Reading the interface of a nanobody against prefoldin subunit 2

The starting design is a 124-residue nanobody, modelled with its CDR3 loop lying along a strand of prefoldin subunit 2 from Giardia intestinalis and reaching across to the neighbouring helices. All structures and binding changes here are computed, not measured.

Target sequence: MTGKEIDTAAQEYENLKGHAQALQEKLVHVTNDLREHKRVLETIEDIDSDRVAYRLVGEVLIKETVKEVKPYLSNTISSLQEVVKKLEEQLAGTEKQLLELRDKIETK

Starting binder: EVQLVESGGGLVQPGGSLRLSCAASGFTISKYEMSWVRQAPGKGLEWIGRIDSGGSTAYNPSLESLVTISRDNSKNTLYLQMNSLRAEDTATYYCARTETYSISGIIFIFIDVWGQGTTVTVSS

Structure prediction before any mutation:
């Protein structure tokens, strides 16, 4: 590889490294959201389905019940699980690209 | 018996100040999240704010400069200080024992004990 090709590959490596770090930060955030949704669903599992739970919308409390809250939590958990799976696939793909690019630089 | 009893409501002039009290019995308020909620005539419930078991407060952003929540653990009493009162602050004010869950920017509030309410009228 020429010196210009090495400089370009090094810049691409740093760009991909930044992307991988961003994916990891998103993955941590989404995984924490998923854990919290699961914890809340577990907490309310033993509560009577007719028990009132208020949802805060802006500054107003909207009256709901546990029966109405449970499906929302279950659907959101499913959506977050899909997001986690996609982020893990993207991160694995990005990490593979980083390894290939590092090998390219090092075998010059 | 678990109870919450509000007091200190009444008629006040615009620009005035008022402190509401909420006496708790049957439980220790410092072990729980406590909240203030109000309802103006013909309107829905409006969240004012809360104080958690550690003493940290959070407020409705539109009221934050006008209200202060505090407690006196030795008297097992929750307070709401309200300043610069306006006609739109006319409402029944409730204290409540609550559990708040914040999930992806959506907030659920479980209320397991309500007070009877105390009425504040701001009249010009």
């Amino acid at each position: 590889m020429t010196g210009k090709e090495i400089d370009t590959a090094a810049q691409e490596y740093e760009n991909l490294k930044g992307h991988a770090q961003a994916l990891q930060e998103k993955l941590v955030h989404v995984t924490n959201d998923l854990r919290e949704h699961k914890r809340v669903l577990e907490t309310i599992e033993d509560i009577d389905s007719d028990r009132v739970a208020y949802r805060l919308v802006g500054e107003v409390l909207i009256k709901e019940t546990v029966k109405e809250v449970k499906p929302y939590l279950s659907n959101t958990i499913s959506s977050l699980q899909e997001v986690v799976k996609k982020l893990e696939e993207q991160l694995a793909g990005t990490e593979k690209q980083l390894l290939e690019l590092r090998d390219k630089i090092e075998t010059k | 018996e678990v109870q919450l009893v509000e007091s200190g409501g009444g008629l006040v002039q615009p620009g005035g100040s008022l402190r509401l009290s909420c006496a708790a019995s049957g439980f220790t308020i410092s072990k729980y999240e406590m909240s203030w909620v109000r309802q103006a005539p013909g309107k829905g419930l409006e969240w004012i704010g809360r104080i958690d078991s550690g003493g940290s407060t959070a407020y409705n952003p539109s009221l934050e400069s006008l209200v202060t929540i505090s407690r006196d653990n030795s008297k097992n009493t929750l307070y709401l200080q309200m300043n610069s009162l306006r006609a739109e602050d006319t409402a029944t004010y409730y204290c409540a024992r609550t559990e708040t869950y914040s999930i992806s920017g959506i907030i659920f509030i479980f209320i397991d004990v309500w007070g009877q309410g105390t009425t504040v009228t701001v009249s010009s």

Numbering is sequential along each chain and follows no antibody scheme. Binder I107 and I109 form backbone hydrogen bonds with target L56 and Y54, respectively. Binder F108 and F110 face a largely nonpolar surface that includes target I44, A53, V66 and V69, while binder Y101 and I103 rest on target V40. The framework also takes part, with binder L45 and W47 bonding to the backbone of target L61 and E59. Each mutant is made from, and compared with, the best design so far, called the reference.

We begin with F108->I in CDR3, where the phenylalanine touches target R55, V69 and Y72. The predicted result for binding is a gain over the reference. The isoleucine contacts target V69 and L73, binder F110 picks up target I47, and binder I106 leaves target R55. A compact, branched side chain may fit better against this helix. The mutation is carried forward.

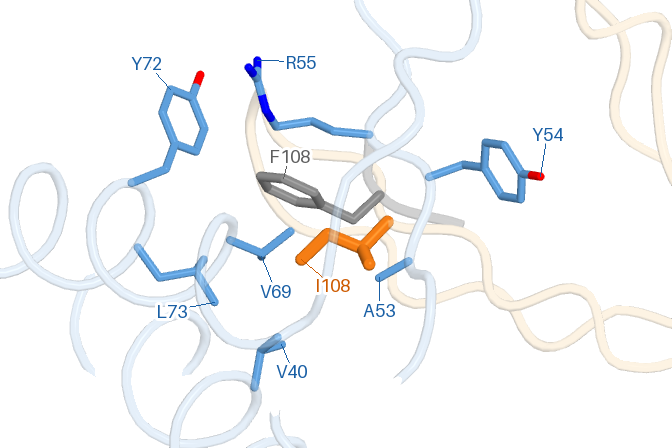
F108->I near target R55, V69, Y72 and L73, with the old side chain gray, the new one orange and target residues blue. The close-ups each come from a single predicted structure, whose polar contacts are dashed; a bond that most other predictions lack is treated as absent in the text.

I106->W replaces a CDR3 isoleucine that now rests on target Y72. After this mutation, the binder is expected to show about the same affinity as the reference. The tryptophan adds target H37 and R55, but binder I108 loses target L73, so the changes may offset each other. I106 stays.

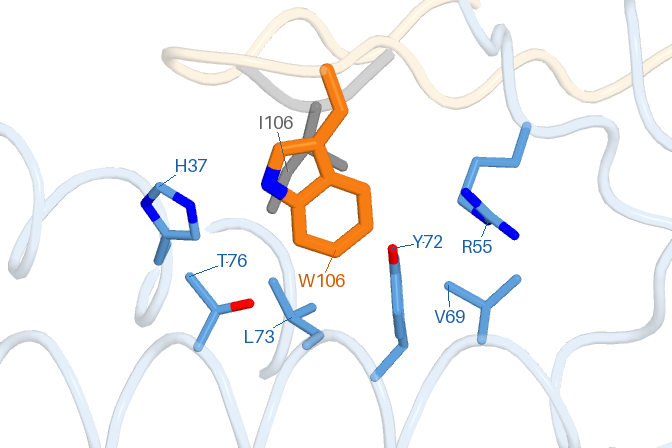
I106->W with target H37, R55, Y72 and L73.

F110->I alters the CDR3 residue seated among target I44, I47, R51, A53 and V66. It is predicted to weaken binding greatly. The mutant cannot be placed reliably on the target, so there are no new contacts to read. Plausibly, isoleucine lacks the reach and flat shape that suit this pocket.

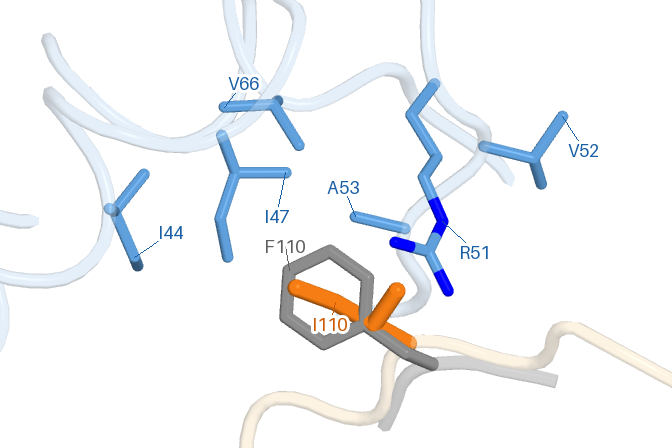
F110->I among target I44, I47, R51, A53 and V66.

I109->Y changes a CDR3 residue whose backbone bonds to target Y54. The mutant's modelled affinity comes out far behind the reference, and no dependable bound structure emerges. Tyrosine has the same backbone groups, so the likely difficulty is finding room for its ring.

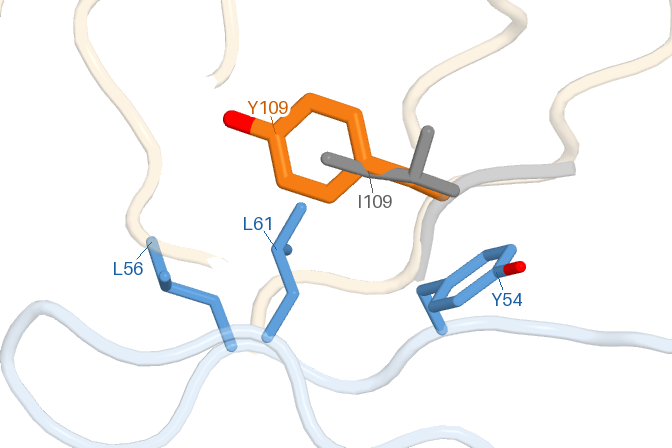
I109->Y beside target Y54, L56 and L61.

I106->V shortens the side chain lying against target Y72. According to the structural model, this decreases binding. Valine keeps that contact and adds target R55, but binder W47 loses its backbone bond to target E59, and binder N60 also parts from that residue. The shorter side chain may shift how the whole nanobody sits.

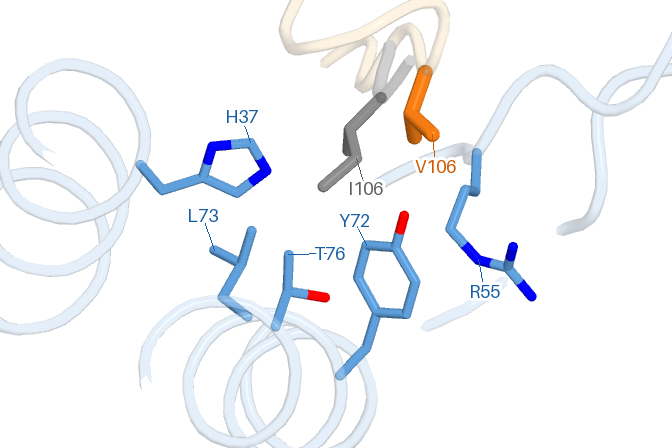
I106->V with target R55, Y72 and L73.

F110->W puts a larger ring where phenylalanine meets target I44, I47, R51, A53 and V66. The computed effect on binding is a large reduction. Tryptophan misses target I47 and R51, while binder Y101 loses target T43 and binder I108 loses target L73. Since isoleucine also does poorly, the pocket appears to select for shape as well as nonpolar character.

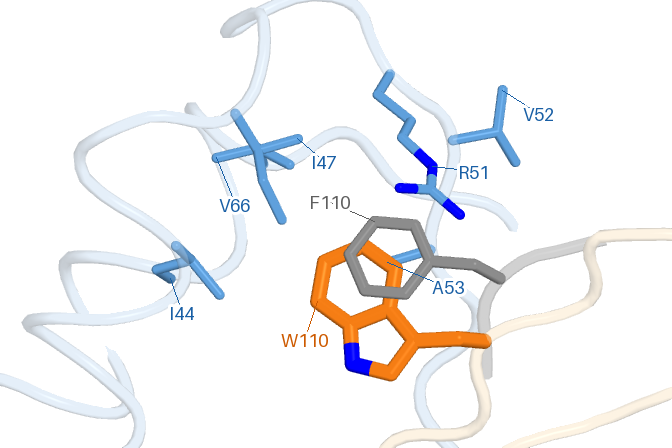
F110->W among target I44, I47, R51, A53 and V66.

S104->Y enlarges a CDR3 serine that only grazes target D33 and H37. When binding is computed for this mutant, the result is a heavy loss relative to the reference. The tyrosine lies against target H29, D33 and L80, and these contacts do not explain the loss. Touching more of the target need not improve a design.

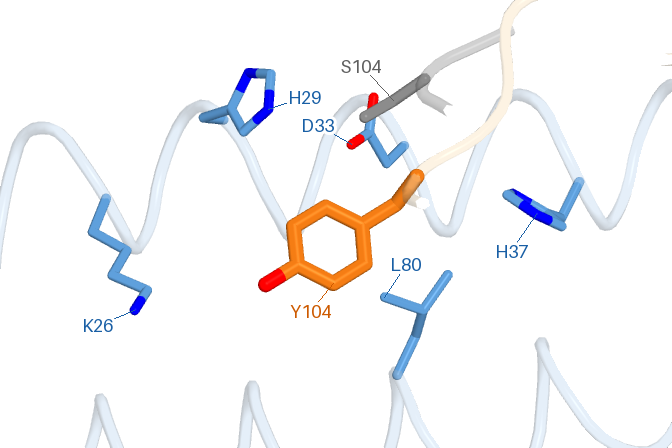
S104->Y near target H29, D33, H37 and L80.

I108->L moves the branch point of the side chain touching target V69 and L73. The binder is then expected to lose affinity relative to the reference. Leucine keeps target V69 but trades L73 for R55. Because the two side chains are isomers, shape is a likelier cause than size.

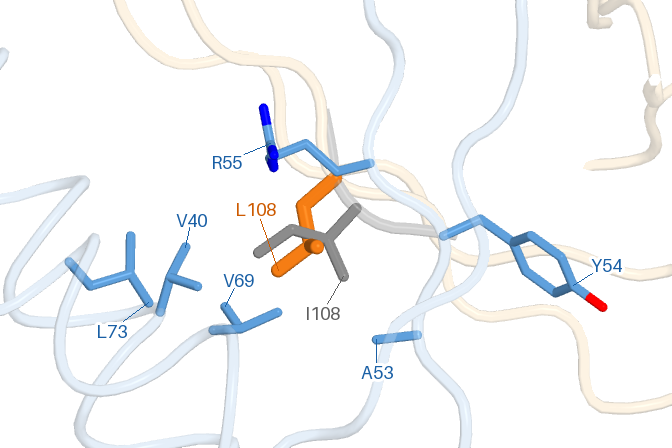
I108->L with target R55, V69 and L73.

I111->W replaces a CDR3 isoleucine that leans on target Y54. The prediction is much weaker binding, with no trustworthy arrangement of the complex. Binder L45 and W114 also gather around that tyrosine, so another bulky ring may crowd them.

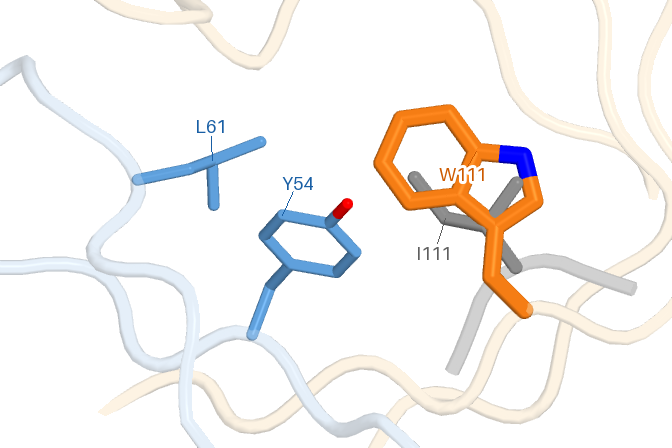
I111->W beside target Y54 and L61.

I111->R brings a long, charged side chain to the same contact with target Y54. Its predicted affinity falls far behind the reference, and its position on the target is uncertain. Arginine may be both too long and too polar for this cluster.

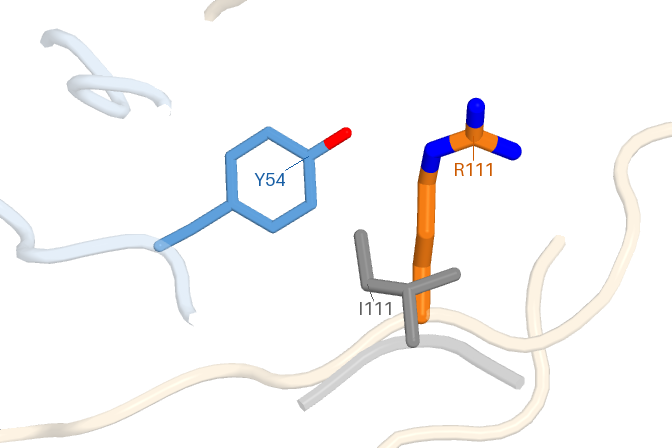
I111->R beside target Y54, with the mutant laid onto the earlier design's pose.

I109->V trims the residue paired through its backbone with target Y54. In the model, this leaves binding essentially unaffected. Valine preserves the hydrogen bond and touches target L61, while binder L45 ceases to pack there. A slightly smaller aliphatic group seems to serve equally well, and the reference is unchanged.

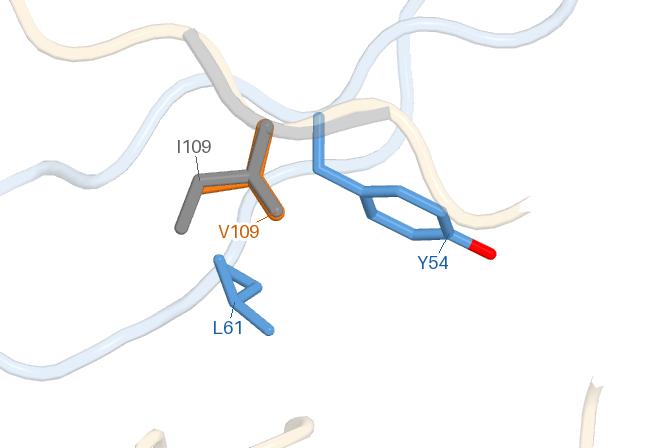
I109->V with target Y54 and L61.

I108->M substitutes a flexible, unbranched chain for the isoleucine on target V69 and L73. The predicted effect on binding is a reduction. Methionine retains only target V69, and binder I106 regains target R55. Of the residues tried here, only isoleucine branches at the beta carbon, which may steady the extended backbone and aim the side chain at the helix.

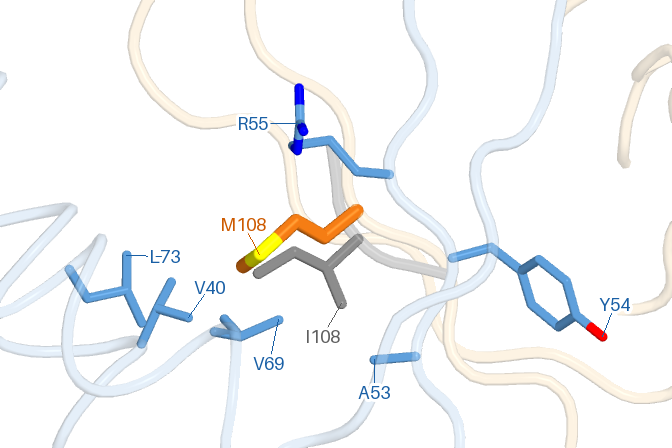
I108->M with target R55, V69 and L73.

I109->W places an indole on the residue that hydrogen-bonds to the backbone of target Y54. For modelled binding, the result is a large loss against the reference. No convincing complex is found, as with tyrosine, which supports the inference that large rings do not fit here.

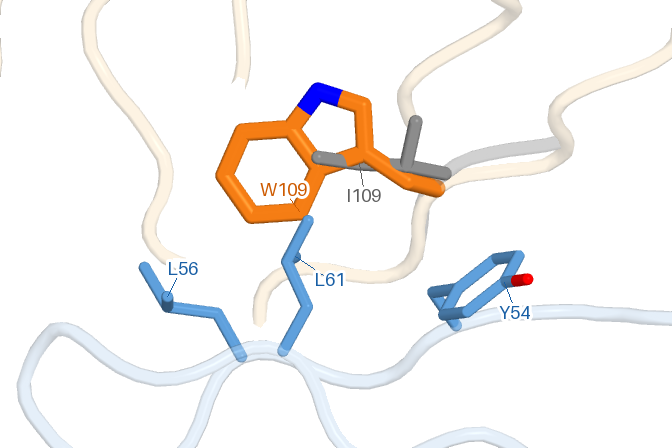
I109->W beside target Y54, L56 and L61.

Y101->F removes the hydroxyl from a CDR3 ring resting on target V40 and T43. Afterwards, the binder's expected affinity is about level with the reference. Both contacts persist, although binder N60 slips away from target E59. The ring probably does the useful work, with little help from the hydroxyl. Y101 stays.

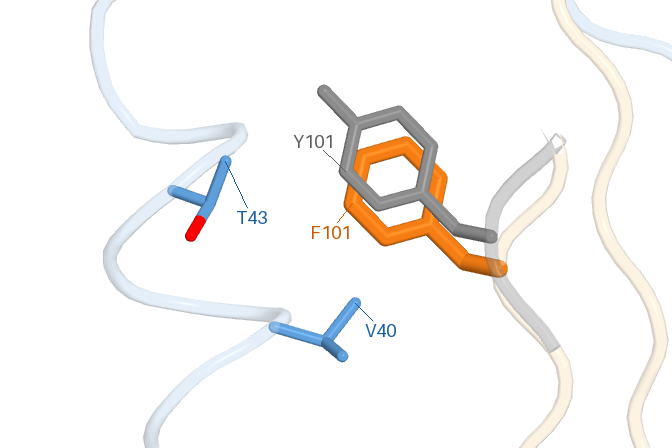
Y101->F against target V40 and T43.

I109->G removes the side chain from the backbone partner of target Y54. This is predicted to weaken binding sharply, and the model settles on no reliable placement. Glycine offers little packing surface and makes the chain more flexible, so the strand pairing probably depends on the support of a medium-sized side chain.

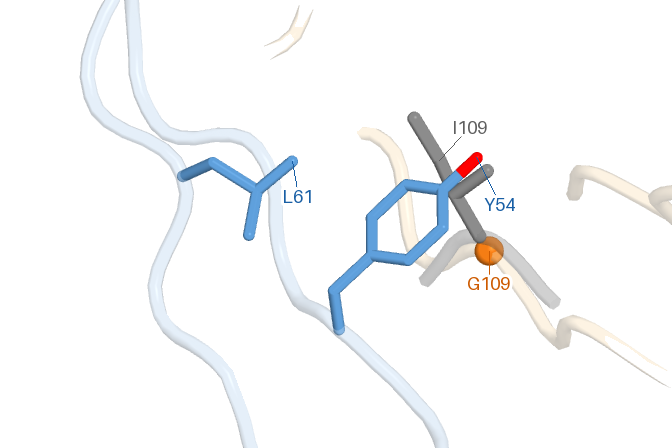
I109->G with target Y54 and L61.

I107->T changes a CDR3 residue that both touches target L56 and bonds to its backbone. The mutant's computed affinity comes out ahead of the reference. Threonine keeps both interactions, and binder S104 gains a backbone hydrogen bond to target H37. Threonine retains beta branching while being smaller and more polar, which may let the loop settle more comfortably. This mutation joins F108->I in the reference.

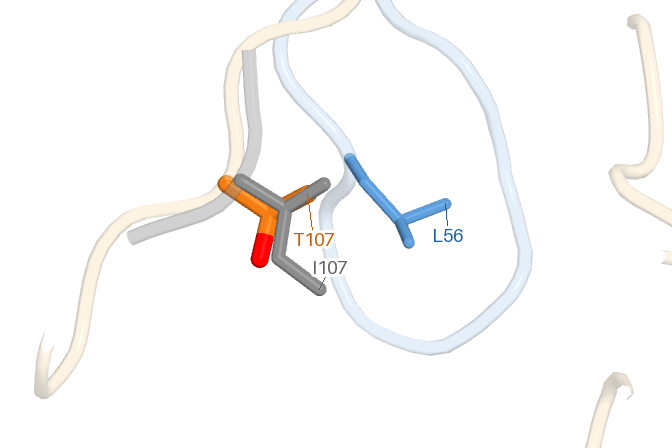
I107->T beside target L56.

I109->M puts an unbranched chain on the residue bonded to target Y54. According to the model, binding is about the same. As with valine, the backbone bond survives and the new side chain meets target L61, while binder L45 loses its packing there. Methionine can presumably bend into a space that rigid rings cannot use. I109 stays.

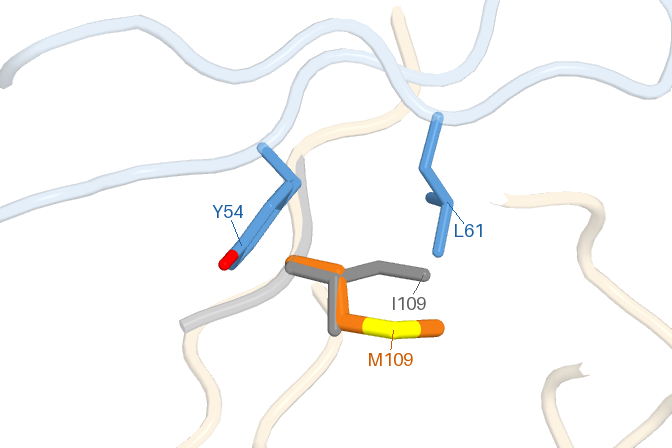
I109->M with target Y54 and L61.

I111->W is now made in the reference containing T107, where binder I111 still lies against target Y54. The predicted effect on binding is a large reduction. This time the contacts can be read: the new tryptophan touches target Y54 and L61, while binder W114 loses its hold on target Y54. That fits the idea that a large residue here competes with its framework neighbours.

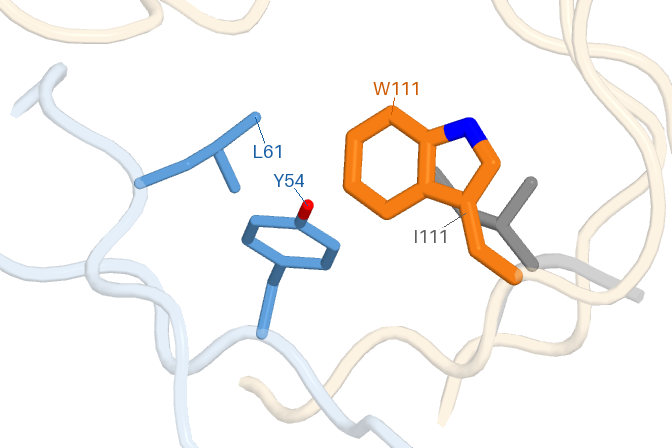
I111->W with target Y54 and L61.

I103->L reshapes a CDR3 side chain lying on target H37 and V40. The predicted result is a gain in binding over the reference. Leucine keeps both contacts and extends to target E36. Binder I106 exchanges target L73 for R55, and binder S104 loses its backbone bond to target H37. Branching farther from the backbone may let leucine cover the helix better. The mutation is kept.

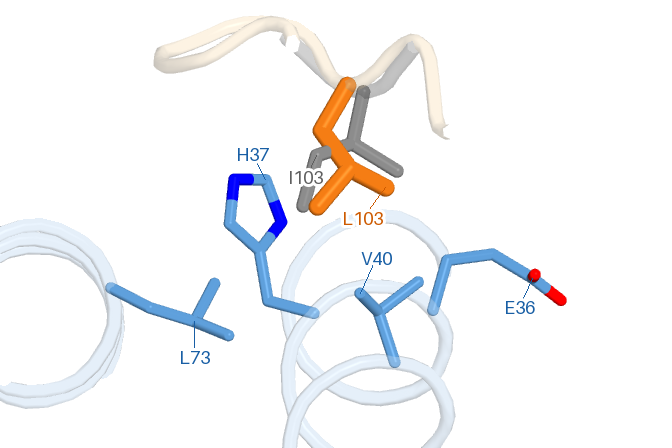
I103->L against target E36, H37 and V40.

The best design of the series is I103->L + I107->T + F108->I. Its predicted binding ranks far above that of the start, and its modelled interface is of moderate confidence.

Final binder: EVQLVESGGGLVQPGGSLRLSCAASGFTISKYEMSWVRQAPGKGLEWIGRIDSGGSTAYNPSLESLVTISRDNSKNTLYLQMNSLRAEDTATYYCARTETYSLSGITIIFIDVWGQGTTVTVSS

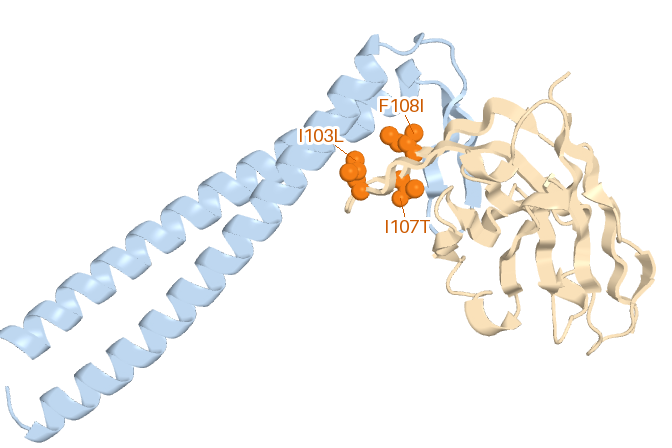
The whole final complex, with the target pale blue, the binder pale orange and the side chains that differ from the start as orange spheres.

For this target, the predictions favor a CDR3 that pairs its backbone with target Y54 and L56, supported by framework contacts around target Y54, E59 and L61. Along that binder strand, they prefer threonine to isoleucine at 107, and isoleucine to phenylalanine, leucine or methionine at 108, facing target V69. Binder position 109 accepts a medium nonpolar residue, whether isoleucine, valine or methionine. Phenylalanine at 110 best suits the pocket around target I44, A53 and V66, and isoleucine at 111 shares target Y54 with the framework.

Against the helices, the predictions favor tyrosine or phenylalanine at binder 101, leucine at 103, serine at 104 beside target D33, and isoleucine or tryptophan over valine at 106. The binder substitutions they most strongly disfavor are tyrosine at 104, glycine or large rings at 109, isoleucine or tryptophan at 110, and tryptophan or arginine at 111. Overall, they reward modest adjustments of shape that preserve the strand pairing, and none of the larger side chains tried improves predicted binding.